Mutating a nanobody against an MDMPI C-terminal domain-containing protein

The target is an MDMPI C-terminal domain-containing protein from Myxococcales.

Target sequence: MVVDRDGGGDGVAGEGPADALLRRTLGEVAFELASSAEGRAAAVSVEIDPDEGVRLRVRSGHELRLFTEARADEVWIAWERTDPTRAGARVASGDLGPSATVDVDDLRQFVARWLGWRTQG

Starting nanobody, numbered sequentially along the chain: QVQLVESGGGLVQAGGSLRLSCTASGYTDGIFVTAWYRQAPGKERELVAAILSSGITNYADSVKGRFTISRDNTKNTVSLQMDSLKPEDTAVYYCNAFWVNERTGAWGQFWGQGTQVTVSS

The two are predicted to dock like this:
């Protein structure tokens, strides 16, 4: 049987407890940011979509999405940033590397930096 | 996989108190954040209070000192005690939970149906 797909279709279905811990960490970090003074001031909202990952959105329409990707034998932490423009939205993407090389403070700094960047718009 | 049932809303005079409760059923072991949001007519939904599985709590500045979130793990219930209520607290209050399946890694969030709180002057 393919690993339980109740979290989505072809995406990174969990590899069990380790993947669950990583996803919980992504969600907790996003929520911590949303609950901070800066996050509340920007009206940061957090959603978790089983197929899309964790989405942080501010009132201005800027979004950051954090998710996991399987690459060979590793799980990578990836991101997508959506910036509103006159013509619609501009999307950029990247990664933070294999999850084994990223600690929770790296994640906290990344999301805090995203929030600081968007406030200059 | 998780159902959230809210109770405790109603009509109360300014200065009064209400206690909202959110009871979770289903696969509740995976809940790692439970939060109360509210939405007044014509306004965006906003975070009011949250409690993480660690016990850490966070509050919107507008409710600090008046509202208290608490969790009873034996009843799978998260409550929001609302004291010194003001007319501006009038809103539909929603319970929300972030969740991950610890066996499979599937994840998401669940919402209650909402409960009306009306504070009369």
């Amino acid at each position: 049987m393919v690993v339980d797909r109740d979290g989505g279709g072809d995406g990174v279905a969990g590899e069990g407890p380790a993947d669950a811990l990583l996803r919980r960490t992504l969600g907790e970090v996003a929520f911590e940011l949303a609950s901070s003074a800066e996050g509340r001031a920007a009206a940061v909202s957090v959603e978790i979509d089983p197929d899309e990952g964790v989405r942080l959105r501010v009132r201005s329409g800027h979004e950051l999405r954090l998710f996991t990707e399987a690459r060979a034998d590793e799980v990578w932490i990836a991101w997508e940033r959506t910036d509103p423009t006159r013509a619609g939205a501009r999307v950029a993407s990247g990664d933070l590397g294999p999850s084994a090389t990223v600690d929770v403070d790296d994640l906290r700094q990344f999301v805090a930096r995203w929030l600081g960047w968007r406030t200059q718009g | 996989q998780v159902q959230l049932v809210e109770s405790g809303g109603g009509l109360v005079q300014a200065g009064g108190s209400l206690r909202l409760s959110c009871t979770a059923s289903g696969y509740t072991d995976g809940i790692f954040v439970t939060a109360w949001y509210r939405q007044a007519p014509g306004k965006e939904r906003e975070l009011v209070a949250a409690i993480l599985s660690s016990g850490i709590t966070n509050y919107a500045d507008s409710v600090k000192g008046r509202f208290t979130i608490s969790r009873d793990n034996t009843k799978n219930t998260v409550s929001l005690q609302m004291d010194s209520l003001k007319p501006e607290d009038t809103a539909v209050y929603y319970c929300n939970a972030f969740w991950v399946n610890e066996r499979t890694g599937a994840w998401g969030q669940f919402w209650g149906q909402g409960t009306q709180v009306t504070v009369s002057s």

All structures and binding outcomes described here come from computation, and none has been measured.

Trial 1. Two mutations go into the binder's CDR3, Thr104 to Asp and Gly105 to Ser. Thr104 lies against target Asp4 and shares a backbone hydrogen bond with target Gly14, while the backbone of Gly105 bonds to target Arg23. The pair is predicted to impair binding severely. The variant has no reliable placement on the target, so its contacts cannot be read. A carboxylate near Asp4 may be unwelcome, but this trial cannot separate the two mutations.

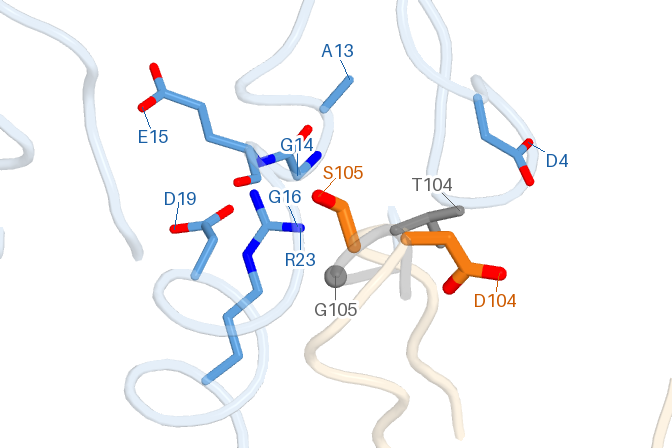
Thr104 to Asp and Gly105 to Ser, laid onto the template's pose near target Asp4, Gly14 and Arg23, with old side chains gray, new ones orange and target residues blue. Here and below, any dashes link polar atoms that lie close in one sampled model; the text goes by what most predictions agree on, which may be fewer bonds.

Trial 2. Binder Thr104, beside target Asp4 and Gly14, goes to Ser, and Gly108, which only grazes target Ile48, goes to Leu. This variant is predicted to bind worse. Its pose is uncertain, and either the lost threonine methyl or the added bulk at 108 could be responsible.

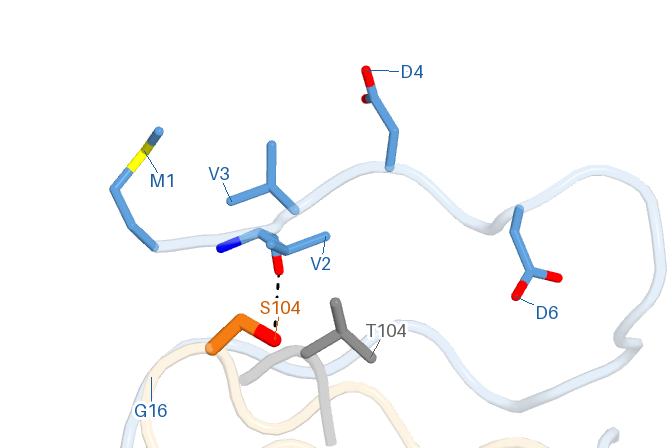
Thr104 to Ser, with target Val3, Asp4, Asp6 and Gly16.

Trial 3. Thr104 to Asp is now made alone, at the binder's contact with target Asp4 and Gly14. The modelled interface deteriorates, though less than in trial 1. Asp104 keeps neither contact and merely brushes target Glu15 and Gly16, and binder Gln109 comes off target Glu47. This stretch of the target is rich in acidic residues, so charge repulsion is a plausible cause.

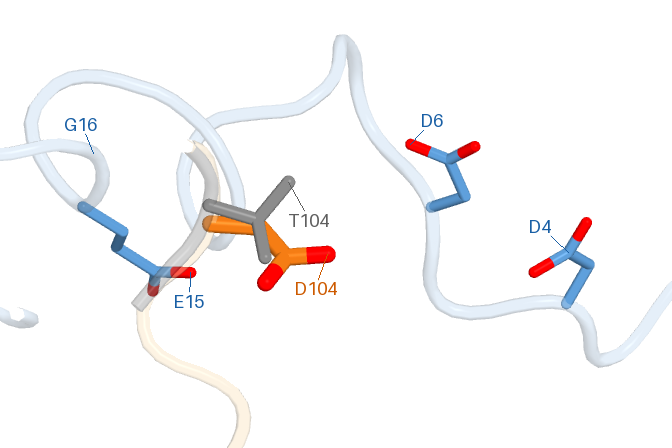
Thr104 to Asp, with target Asp4, Asp6, Glu15 and Gly16.

Trial 4. Binder Ala106, in marginal contact with target Asp6 and Arg23, goes to Tyr. The result is a predicted loss. The tyrosine makes only a glancing contact with Arg23. Binder Thr104 gains a backbone hydrogen bond to target Gly16, but binder Ala35 leaves target Phe31 and binder Gln109 leaves target Glu47. The ring seems to find no pocket, while unsettling contacts elsewhere.

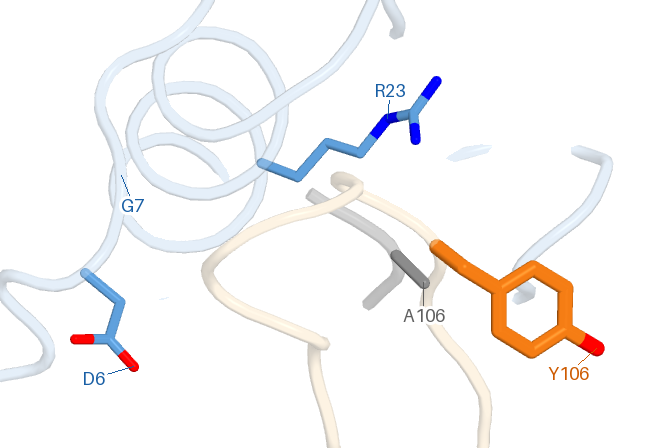
Ala106 to Tyr, with target Asp6, Gly7 and Arg23.

Trial 5. Binder Gly105, whose backbone bonds to target Arg23, goes to Arg. The mutation is predicted to be strongly deleterious, and no dependable pose emerges. A long side chain probably lacks room against the target helix here, and it would also bring a positive charge close to Arg23.

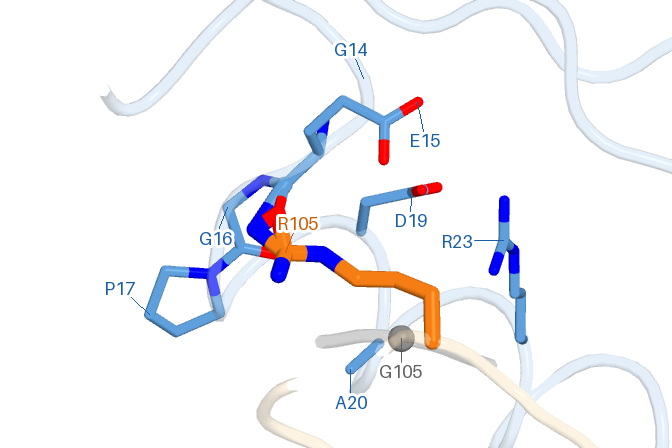
Gly105 to Arg, with target Gly14, Asp19, Ala20 and Arg23.

Trial 6. Gly108 to Leu is made alone, where the binder's glycine just reaches target Ile48. It is predicted to impair binding. Leu108 does rest on target Pro50, so the contacts do not explain the loss. One possibility is that CDR3 needs glycine's backbone freedom to seat the neighbouring Trp107 and Gln109.

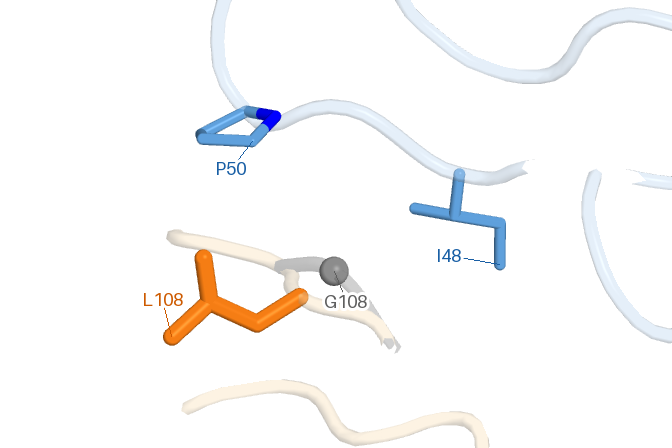
Gly108 to Leu, with target Ile48 and Pro50.

Trial 7. In CDR2, binder Leu52, which sits against target Phe31, goes to Tyr. The variant is predicted to bind much better and becomes the template. Tyr52 keeps Phe31 and also reaches target Glu28, about a helical turn away. Binder Leu47 gains packing and a backbone hydrogen bond with target Arg40, and binder Thr104 gains a backbone bond to target Gly16. The broader ring probably covers this helix face more fully than leucine does. The predicted gain comes even though binder Gln109 leaves target Glu47 and two salt bridges disappear, binder Asp61 with target Arg40 and binder Glu102 with target Arg24.

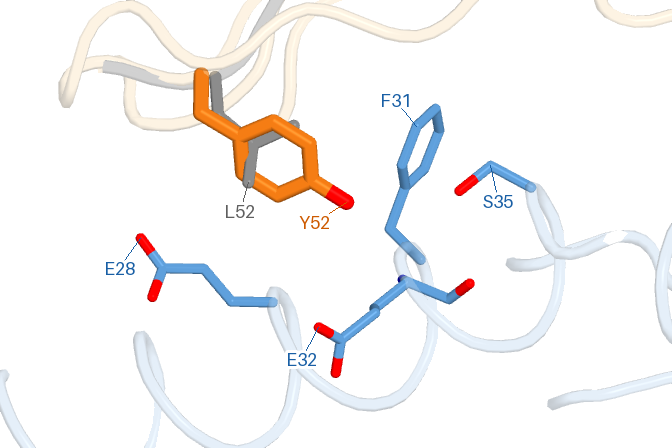
Leu52 to Tyr, with target Glu28, Phe31, Glu32 and Ser35.

Trial 8. Binder Val33, a CDR1 residue touching target Phe31, goes to Ile, and Gly105, with its backbone bond to target Arg23, goes to Ser. The modelled interface improves, and both mutations join Tyr52 in the template. Ile33 spans target Phe31 and Glu28. Ser105 keeps the backbone bond, adds hydrogen bonds to Arg23 and the backbone of target Gly14, and nestles against target Asp19 and Ala20. Binder Glu44 packs against target Arg59, while binder Thr104 loses its bond to target Gly16. Both small additions plausibly fill spare room, but neither can be credited alone. Ser105 was also part of the predicted loss in trial 1, so its effect evidently depends on the residues that accompany it.

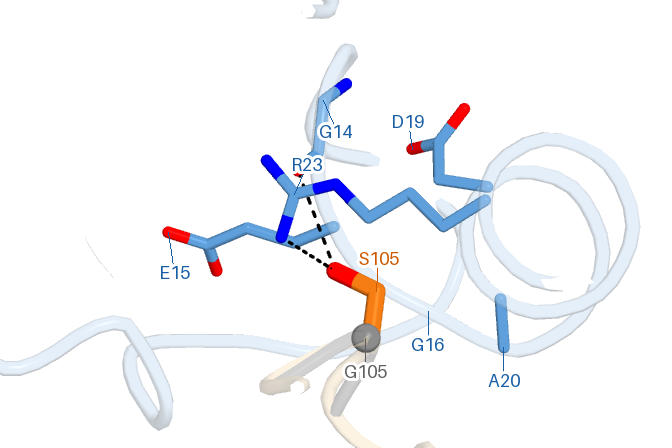
Gly105 to Ser, with target Gly14, Asp19, Ala20 and Arg23.

Trial 9. Binder Thr104, now only skimming target Glu15 and Gly16, goes to Asn, and Trp107 goes to Glu. The tryptophan lies among target Arg23, Leu26, Ile48, Pro50, Gly53 and Val54. A large predicted loss follows, with no trustworthy pose. Putting a charge in place of a big ring in this mostly nonpolar pocket is the likelier cause, although Asn104 may contribute.

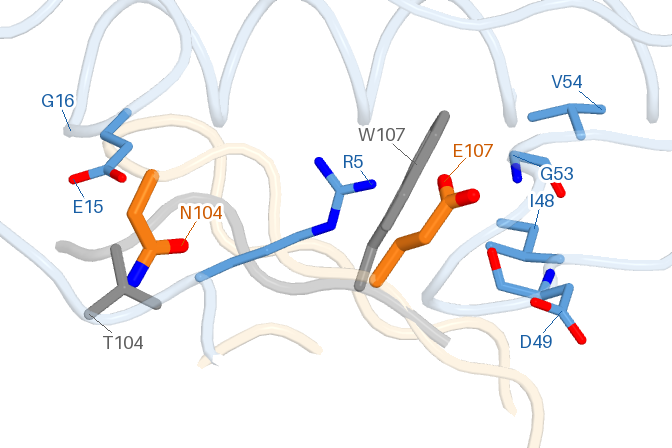
Trp107 to Glu and Thr104 to Asn, laid onto the template's pose near target Glu15, Gly16, Ile48 and Val54.

Trial 10. Binder Tyr52, covering target Glu28 and Phe31, goes to Ile, and Ser105, hydrogen-bonded to target Gly14 and Arg23, goes to Tyr. The variant is predicted to bind far worse and cannot be placed with confidence. It gives up the ring that helped in trial 7 and puts bulk where arginine fared badly in trial 5, so either mutation could account for the result.

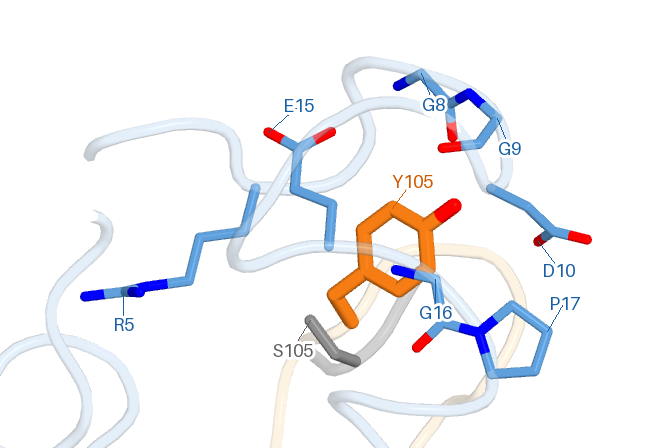
Ser105 to Tyr, laid onto the template's pose near target Arg5, Asp10, Glu15 and Gly16.

Trial 11. In CDR1, binder Phe32, which lies across target Arg24, Gly27 and Glu28, goes to Ile. The modelled interface deteriorates sharply. Ile32 keeps Arg24 and Glu28 but misses Gly27. Binder Ala35 and Leu47 both leave target Phe31, and Leu47 loses its hydrogen bond to target Arg40. Binder Tyr52, Asn58 and Asp61 pick up contacts with target Glu32, Ser35 and Arg40 respectively, without making up the difference. Gly27 leaves a flat patch on the helix, which a phenyl ring probably fits better than a branched side chain.

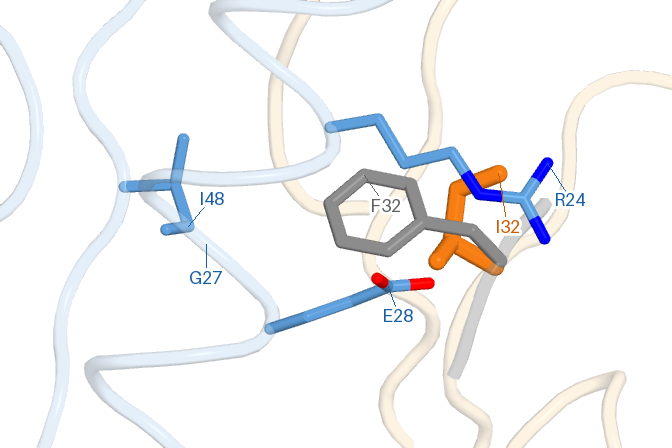
Phe32 to Ile, with target Arg24, Gly27, Glu28 and Ile48.

Trial 12. Binder Ala35, against target Phe31, goes to Tyr, and Glu102, loosely touching target Gly16, Pro17, Ala20 and Arg24, goes to Asp. Together they are predicted to be strongly deleterious, and the pose is unresolved. Phe31 is already closely surrounded by binder residues, so a tyrosine at 35 may crowd it, though an effect of Asp102 cannot be excluded.

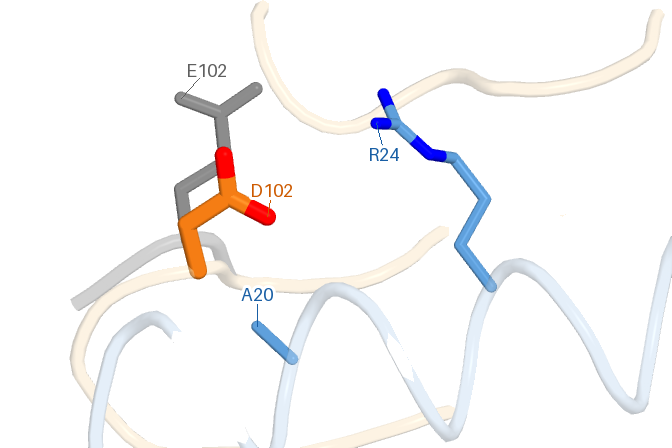
Glu102 to Asp, laid onto the template's pose near target Ala20 and Arg24.

Trial 13. Binder Gln109, which hydrogen-bonds to the backbone of target Val46 and Ile48, goes to Asn. This is predicted to impair binding greatly. Asn109 holds no consistent contact, the binder shifts on the target, and binder Glu44 stops packing against target Arg59. With one methylene fewer, the amide probably cannot reach the edge of the target strand.

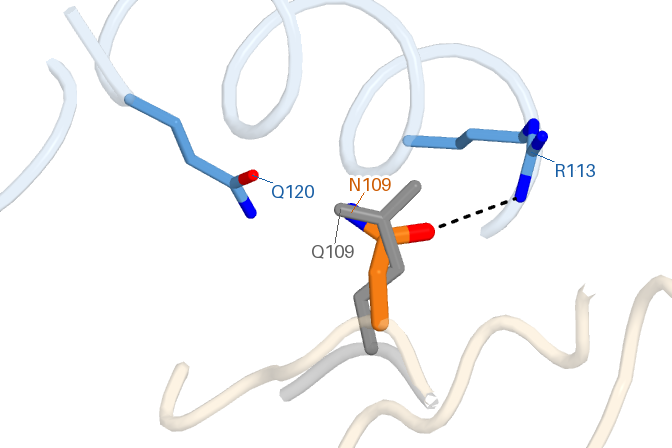
Gln109 to Asn, with the old binder laid onto the new pose and target Arg113 and Gln120 drawn.

Trial 14. Binder Phe32, over target Arg24, Gly27 and Glu28, goes to Trp. The predicted loss is large. Trp32 touches the same three residues, and the only contact lost is the packing of binder Leu47 on target Arg40, which hardly explains the size of the effect. The larger ring may fit the shallow patch less snugly.

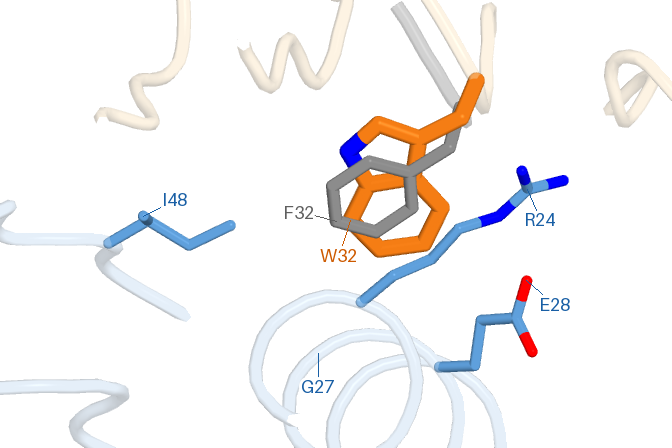
Phe32 to Trp, with target Arg24, Gly27, Glu28 and Ile48.

Trial 15. Binder Phe98, packed against target Phe31, Val46 and Ile48, goes to Asn, and Thr104, at the fringe near target Glu15 and Gly16, goes to Val. The variant is predicted to bind much worse and has no convincing pose. A small polar amide would leave the hydrophobic patch between helix and strand poorly covered, which makes Asn98 the stronger suspect, but the two mutations are not separated.

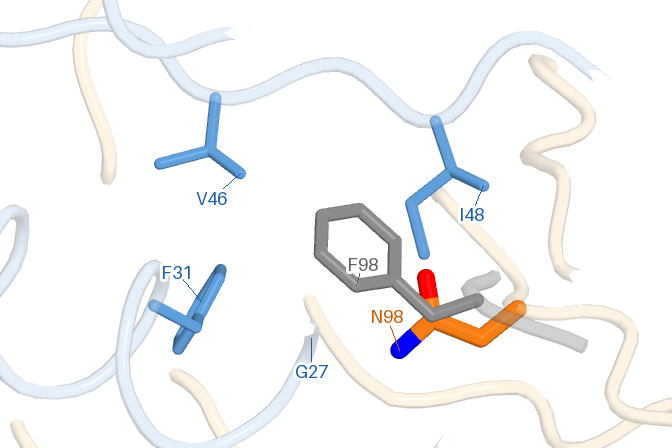
Phe98 to Asn, laid onto the template's pose near target Gly27, Phe31, Val46 and Ile48.

Trial 16. Binder Phe32, on target Arg24, Gly27 and Glu28, goes to Gln. The mutation is predicted to be highly deleterious, and the binder's position becomes uncertain. Although Arg24 and Glu28 could bond to an amide, the Ile, Trp and Gln variants together suggest that this site favors a flat, nonpolar ring of phenylalanine's size.

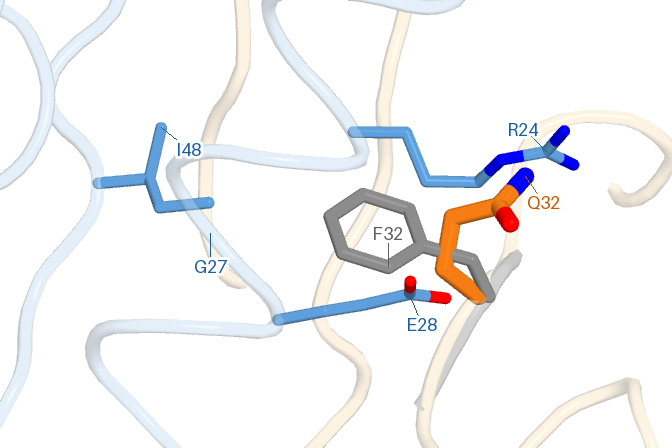
Phe32 to Gln, laid onto the template's pose near target Arg24, Gly27, Glu28 and Ile48.

The best design is the template from trial 8, carrying Val33 to Ile, Leu52 to Tyr and Gly105 to Ser. Its interface is modelled with confidence, and it is predicted to bind far better than the starting nanobody.

Final sequence: QVQLVESGGGLVQAGGSLRLSCTASGYTDGIFITAWYRQAPGKERELVAAIYSSGITNYADSVKGRFTISRDNTKNTVSLQMDSLKPEDTAVYYCNAFWVNERTSAWGQFWGQGTQVTVSS

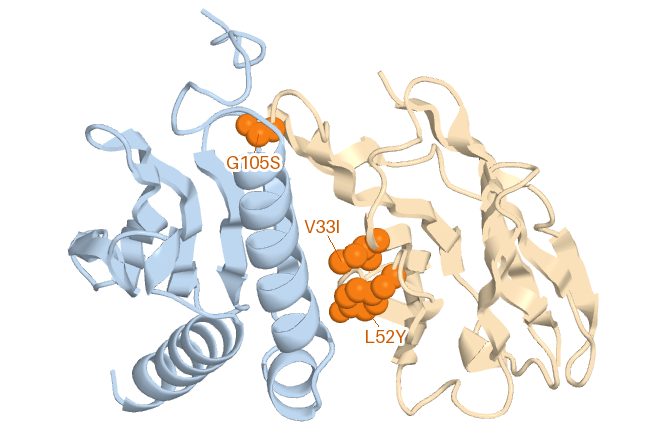
The final complex, with the target pale blue, the binder pale orange and the side chains that differ from the start as orange spheres.

The predictions favor a binder that closely covers the target's helix and the strand beside it. Target Phe31 is the centre, enclosed by binder Ile33, Ala35, Leu47, Ala50, Tyr52 and Phe98. Tyrosine at 52, reaching on to target Glu28, gives the clearest predicted gain. Binder position 32 is best served by phenylalanine over target Gly27, and position 109 by glutamine, long enough to bond to the backbone of target Val46 and Ile48. Large hydrophobic rings at binder 98 and 107 appear to suit the nonpolar surface around target Ile48, and a small residue appears to suit 35, although these three were changed only in pairs. Beside target Arg23, binder position 105 takes a small residue, with serine supplying hydrogen bonds in the best design.

The predictions disfavor bulk at binder 105, 106 and 108, aspartate at 104 near the target's acidic loop, and even conservative changes at 32 and 109. At the rim, binder Glu44 keeps a salt bridge with target Arg59, but two others vanish during the largest predicted gain, so close fit seems to matter more here than added charge pairs.